# Exploring a minibinder's interface with a Tox-PL-2 protein

The starting design is a 66-residue, three-helix minibinder that rests mainly its first two helices against a Tox-PL-2 domain-containing protein from Cyanophyceae. Every structure and change in binding here is computed, not measured.

Target sequence: MDQIDQQELRQQITSIASRFGDFECEPCADAIEKFLRQQGISGKRIKLYTGSALGLYGNIFHDGLERNISTNGRHQGVIVELDGQEIVFDNIHHEGVERTKWLLNFHCSALDMGGSFHRTEITF

Starting design: QIDAELELYIIQLRELRQAAKESGKKDRIIKFLRFQLRFLMKTSSPDKREIYKKLFEEVIKEIEEN

On the binder's first helix, Leu8, Tyr9, Gln12 and Leu13 gather around the target's Leu54, Gly55 and Leu56. The second helix lays Phe32 and Phe35 against target Phe61, with salt bridges nearby, and the third reaches target Leu56 through Phe56.

Each candidate makes one replacement in the working design, meaning the best binder so far, and is compared with it.

## Gln12 to Phe

Q: Binder Gln12, on the first helix, touches target Gly55 and Leu56 and hydrogen-bonds to the Leu56 backbone. Does Phe undermine that fit?

A: Yes, predicted binding suffers. Phe12 cannot be placed with confidence, but its side chain cannot form that hydrogen bond, a plausible cost.

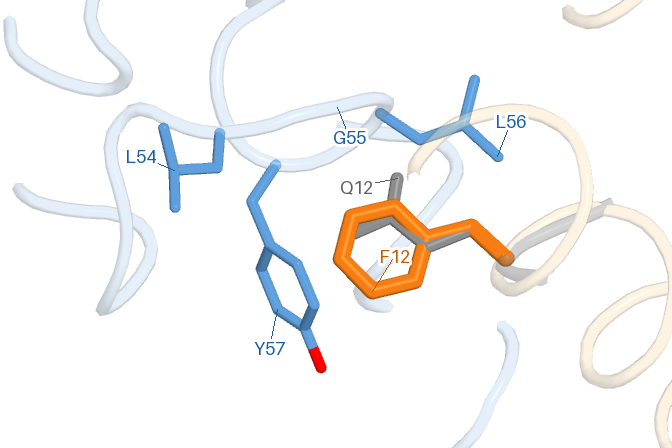
Gln12 to Phe is shown with the old side chain gray, the new one orange and target Leu54 through Tyr57 blue. These views use one predicted model apiece and draw its polar contacts as dashes; the text goes by what most predictions agree on, which may be fewer bonds.

## Gln36 to Ser

Q: Binder Gln36, on the second helix, lies against target Leu56, Asn59 and Phe61. Is Ser harmful or helpful to the complex?

A: Helpful, by prediction, so Ser36 joins the working design. It hydrogen-bonds to target Asn59, while binder Gln12, Glu15 and Leu16 all gain contact with target Tyr57. The benefit may therefore span both helices.

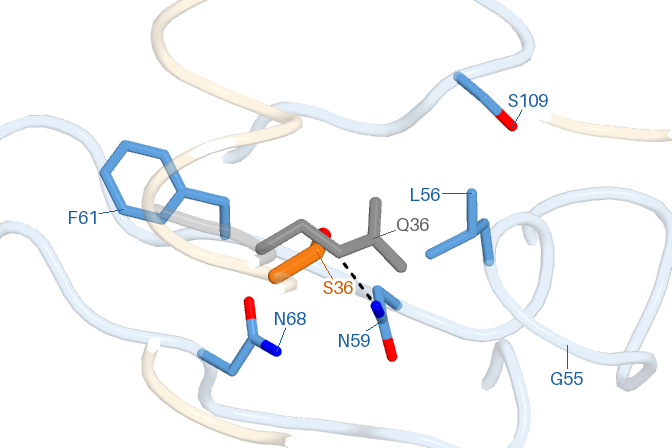
Gln36 to Ser is shown with target Leu56, Asn59 and Phe61.

## Ser36 to Ala

Q: Binder Ser36 hydrogen-bonds to target Asn59. Does Ala weaken or strengthen the association?

A: It weakens the modelled association. Ala only grazes target Leu56, Asn59 and Asn68, suggesting that a small side chain is not enough without a polar group.

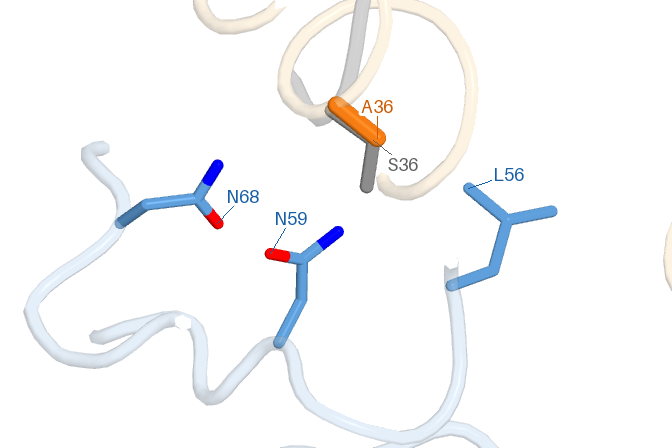
Ser36 to Ala is shown with target Leu56, Asn59 and Asn68.

## Ser36 to Asn

Q: How does the favourability of binding change when Asn replaces binder Ser36, the partner of target Asn59?

A: It is predicted to go down. Asn touches target Leu56 and hydrogen-bonds to Asn59 and Asn68, but binder Phe32 loses its contact with Leu56. In these surroundings, the larger residue may disturb neighbouring packing.

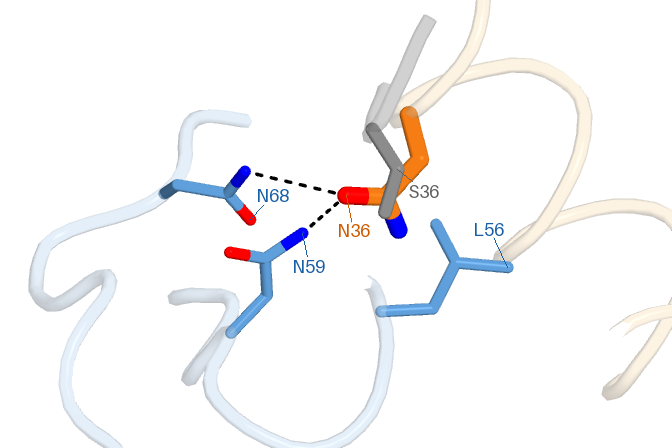
Ser36 to Asn is shown with target Leu56, Asn59 and Asn68.

## Phe39 to His

Q: Binder Phe39, on the second helix, meets target Phe23, Asn68 and Thr71. Is His tolerated without loss of predicted affinity?

A: Yes, with little change, so Phe stays. His keeps only Thr71, suggesting that this design can spare the other contacts.

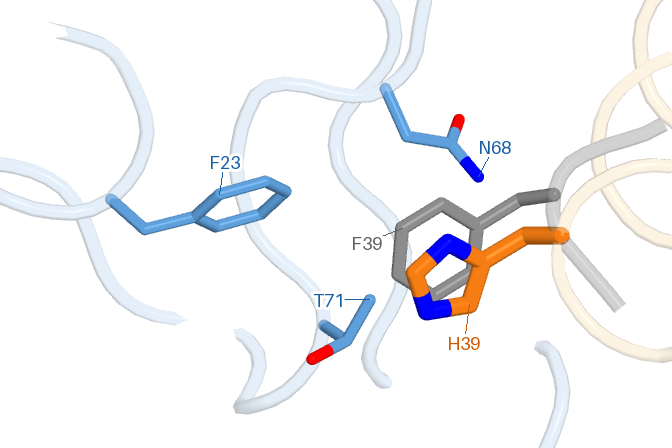
Phe39 to His is shown with target Phe23, Asn68 and Thr71.

## Ile29 to Ser

Q: Binder Ile29, on the second helix, rests against target Asp112. Does Ser undermine the working design?

A: Yes, predicted binding falls sharply. Ser merely brushes target Ser109 and Asp112, and binder Glu15 and Leu16 lose target Tyr57. Isoleucine's bulk may help seat the neighbouring helix.

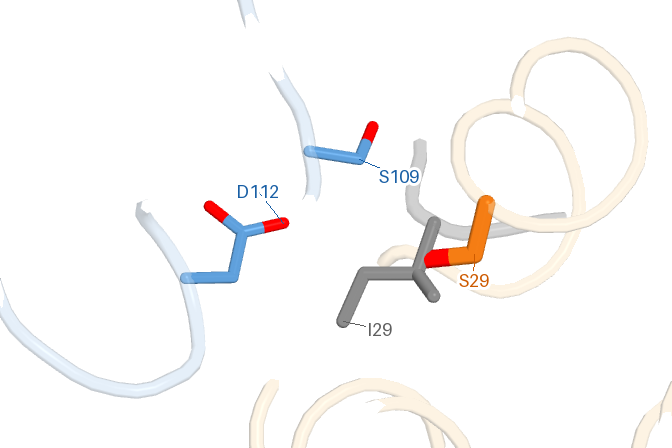
Ile29 to Ser is shown with target Ser109 and Asp112.

## Phe39 to Asn

Q: Is it harmful or helpful to put Asn where binder Phe39 touches target Phe23, Asn68 and Thr71?

A: Neither; the prediction is roughly neutral. Asn makes only faint contact with Asn68 and Thr71, so the ring seems dispensable in this setting.

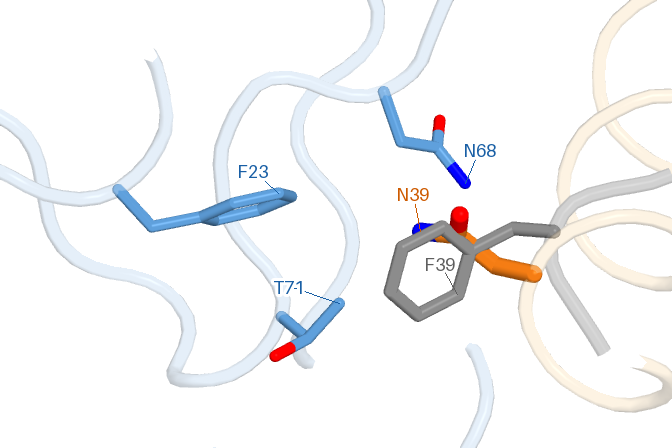
Phe39 to Asn is shown with target Phe23, Asn68 and Thr71.

## Phe39 to Ile

Q: Binder Phe39 still meets those three target residues. Does Ile weaken or strengthen the association?

A: It does neither in the prediction, and Phe remains. Ile holds target Asn68 and Thr71 without Phe23, which suggests that the Phe23 contact adds little.

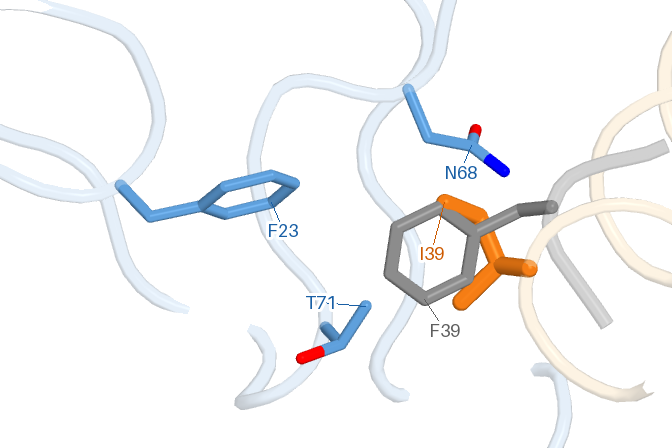
Phe39 to Ile is shown with target Phe23, Asn68 and Thr71.

## Ile29 to Tyr

Q: Binder Ile29 leans on target Asp112. How does Tyr affect the favourability of binding?

A: The computed favourability drops steeply. Tyr touches target Ser109 and hydrogen-bonds to Asp112, but binder Phe32 loses target His107. The ring may be too large to leave its neighbours in place.

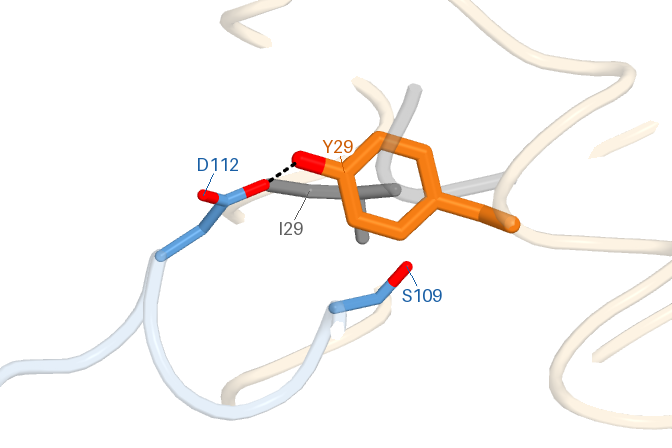
Ile29 to Tyr is shown with target Ser109 and Asp112.

## Glu15 to Tyr

Q: Binder Glu15, on the first helix, hydrogen-bonds to target Tyr57. Is Tyr tolerated in its place?

A: No, much predicted affinity is lost. The new ring settles against target Met113, the hydrogen bond disappears, and binder Gln12 and Leu16 also leave Tyr57. Glu15 probably helps organise this patch.

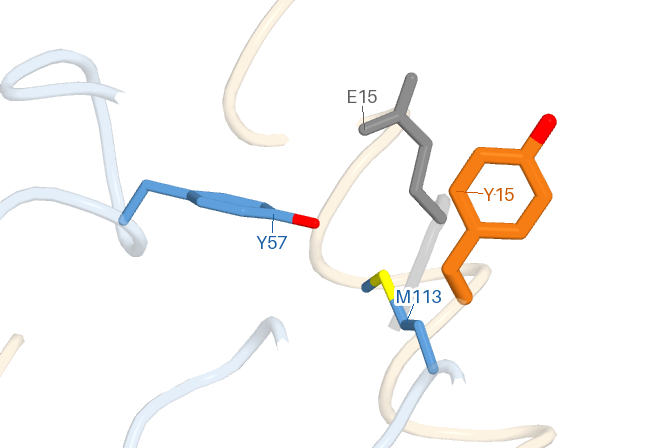
Glu15 to Tyr is shown with target Tyr57 and Met113.

## Phe35 to Leu

Q: Binder Phe35, on the second helix, sits against target Phe61 and Glu66. Does Leu undermine that arrangement?

A: No, it improves predicted binding, and Leu35 is carried forward. It touches the same two residues, so contacts alone do not explain the gain; its shape may simply fit better.

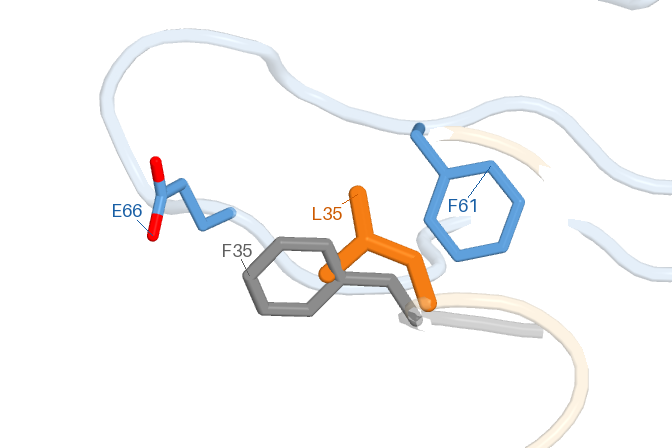
Phe35 to Leu is shown with target Phe61 and Glu66.

## Leu35 to His

Q: Binder Leu35 now contacts target Phe61 and Glu66. Is His harmful or helpful?

A: Harmful, by prediction. His keeps both partners, but binder Phe32 loses target Phe61 and binder Phe39 loses target Asn68. A polar ring probably suits the surface of Phe61 less well than leucine does.

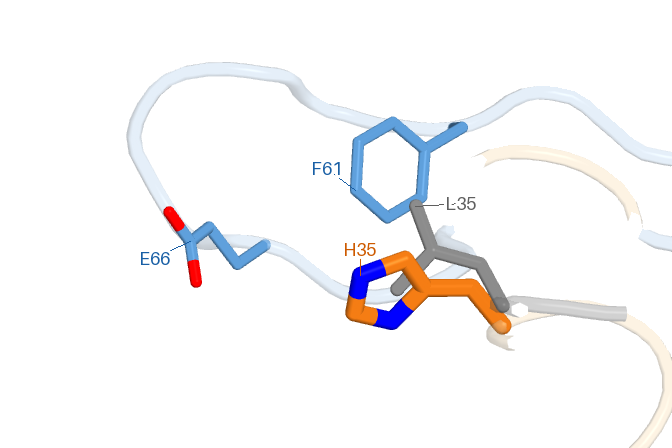
Leu35 to His is shown with target Phe61 and Glu66.

## Ser36 to Asn, beside Leu35

Q: Binder Ser36 still hydrogen-bonds to target Asn59. With Leu35 next door, does Asn weaken or strengthen the association?

A: It strengthens the predicted association and enters the working design. Asn keeps the Asn59 bond and touches target Leu56 and Phe61. Although some contacts lapse elsewhere, binder Leu16 gains target Ser109, binder Ala19 gains target Met113, and binder Lys31 forms a salt bridge with target Asp63.

The same replacement loses beside Phe35, so the smaller Leu35 may give Asn room to settle.

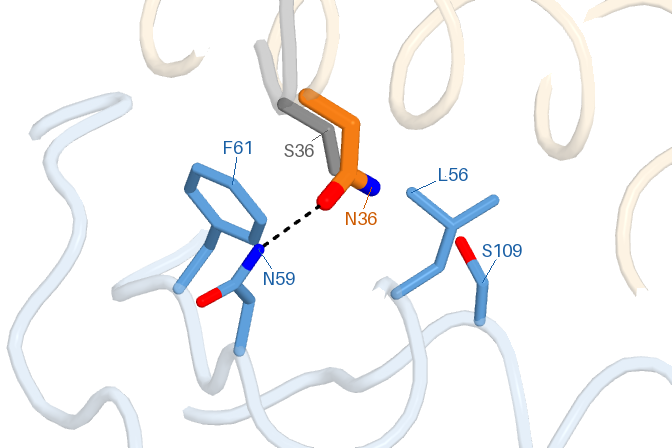
Ser36 to Asn is shown with target Leu56, Asn59, Phe61 and Ser109.

## Tyr9 to Ser

Q: Binder Tyr9, on the first helix, covers target Gly55 and Leu56. How does Ser affect the favourability of binding?

A: It is predicted to fall a long way. Ser makes no lasting contact with the target and is probably too short to cover this surface.

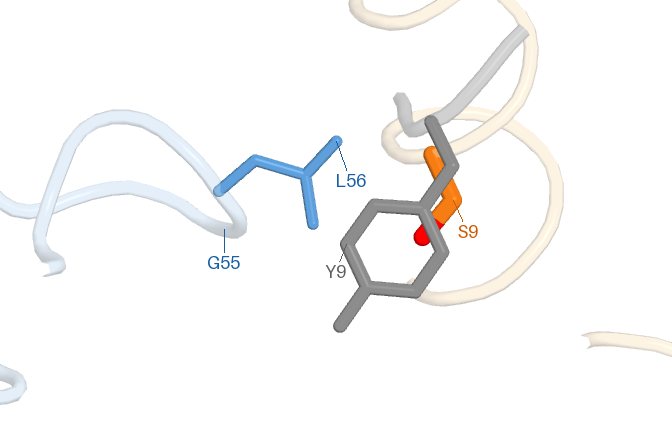
Tyr9 to Ser is shown with target Gly55 and Leu56.

## Phe39 to His, with Leu35 and Asn36

Q: Binder Phe39 now rests on target Asn68 and Thr71. Is His tolerated here?

A: No, predicted affinity drops heavily. His only skims target Asn59, Asn68 and Thr71, and binder Leu16 loses target Ser109. Given its earlier neutrality, the replacements one helical turn away may have made Phe39 more important.

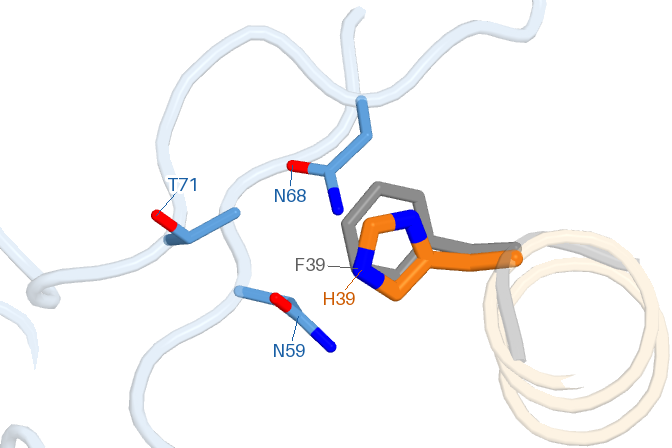
Phe39 to His is shown with target Asn59, Asn68 and Thr71.

## Arg38 to Phe

Q: Binder Arg38, on the second helix, hydrogen-bonds to the backbone of target Glu66. Does Phe undermine the working design?

A: Yes, severely, according to the prediction. Phe finds no stable partner, and binder Lys31 loses its salt bridge to target Asp63. Arginine's long reach to the backbone likely anchors this part of the helix.

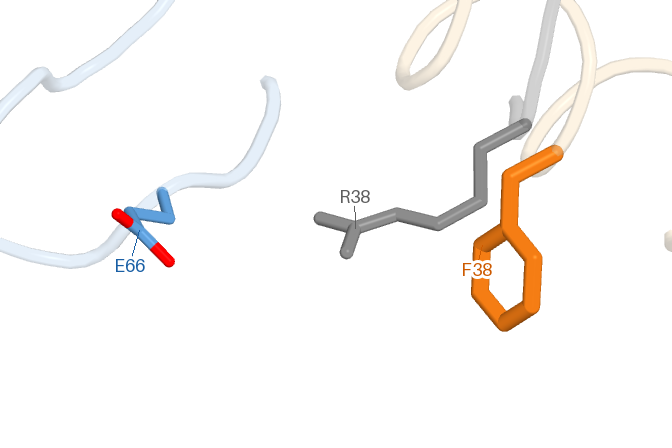
Arg38 to Phe is shown with target Glu66.

## Leu35 to Val

Q: Binder Leu35 spans target Phe61 and Glu66. Is Val harmful or helpful?

A: Very harmful to the modelled complex. Val retains only Phe61, and the three contacts gained elsewhere with Asn36 disappear. It is probably too short, and its branching near the backbone is less suited to a helix.

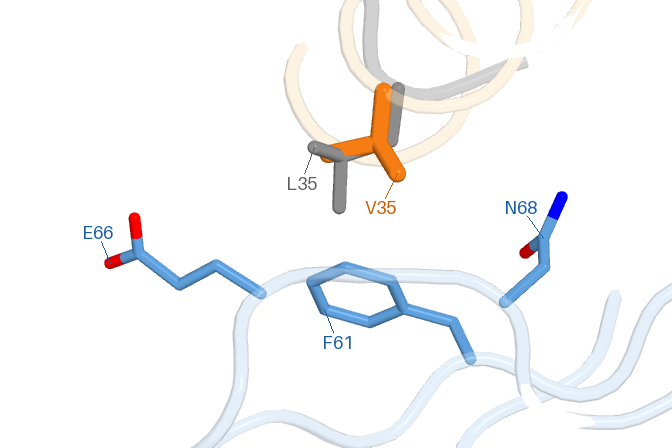
Leu35 to Val is shown with target Phe61, Glu66 and Asn68.

## Ile29 to Lys

Q: Binder Ile29 adjoins the target's negatively charged Asp112. Does Lys weaken or strengthen the association?

A: It greatly weakens the predicted association. Lys touches Asp112 without forming a salt bridge, and binder Glu15 and Leu16 lose target Tyr57. Taken with Ser and Tyr, this suggests that compact hydrophobic bulk matters more here than polar pairing.

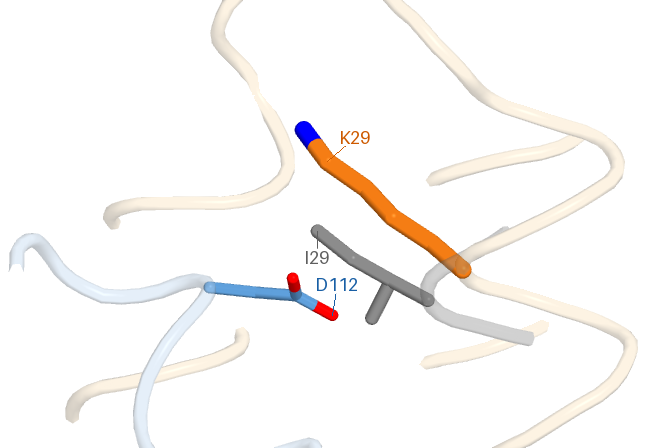
Ile29 to Lys is shown with target Asp112.

## Leu16 to Met

Q: Binder Leu16, on the first helix, nestles among target Tyr57, Ser109 and Met113. How does Met affect the favourability of binding?

A: The computed favourability goes down sharply. All three contacts survive, so they offer no explanation; the more flexible methionine may cost more to hold in place.

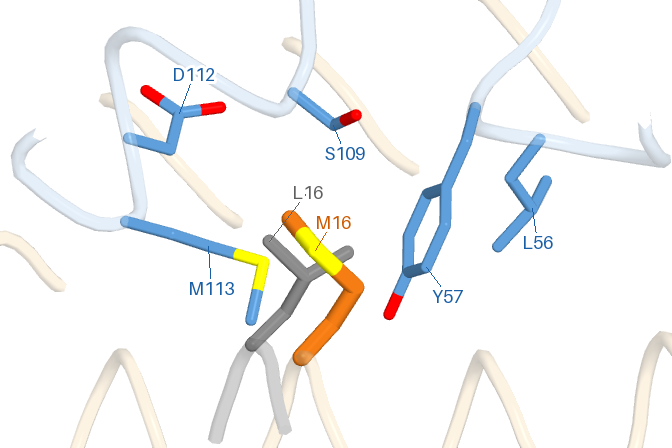
Leu16 to Met is shown with target Tyr57, Ser109 and Met113.

## The final design: Phe35 to Leu and Gln36 to Asn

The best design carries Leu35 and Asn36, the latter reached by way of Ser. It is predicted to bind far better than the start, and its interface is modelled with confidence.

Final design: QIDAELELYIIQLRELRQAAKESGKKDRIIKFLRLNLRFLMKTSSPDKREIYKKLFEEVIKEIEEN

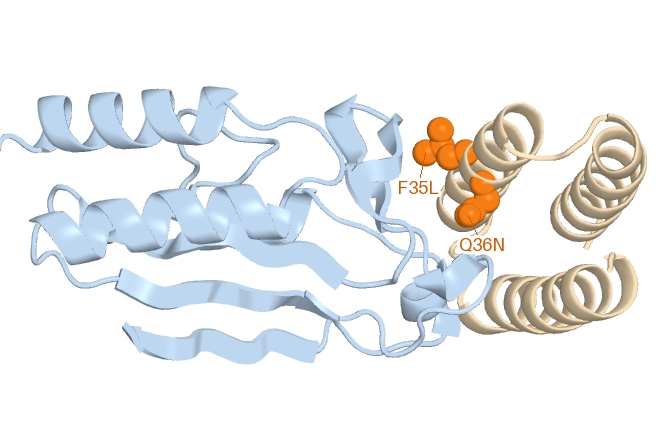
The final complex is shown with the target pale blue, the binder pale orange and the replaced side chains as orange spheres.

## What this target wants from a binder

On the binder's first helix, the predictions favour close coverage of target Gly55 through Tyr57: a large side chain such as Tyr9, hydrogen bonds from Gln12 and Glu15, and leucine at position 16, which also reaches target Ser109 and Met113.

On the second helix, they favour compact, hydrophobic Ile29, Leu35 alongside Phe32 on target Phe61, and a polar residue at 36 that bonds to target Asn59, preferably Asn when Leu35 is present. Arg38 supplies a bond to the target backbone, and Phe39 is worth keeping once Leu35 and Asn36 are in place.

The predictions argue against trading the hydrogen bonds at binder positions 12, 15 and 38 for aromatic bulk, shrinking Tyr9, Ile29 or Leu35, or placing Lys at 29 just because an acid lies opposite. They also warn against assuming that a result transfers between designs, since the same replacement at position 36 or 39 fares differently when its neighbours change.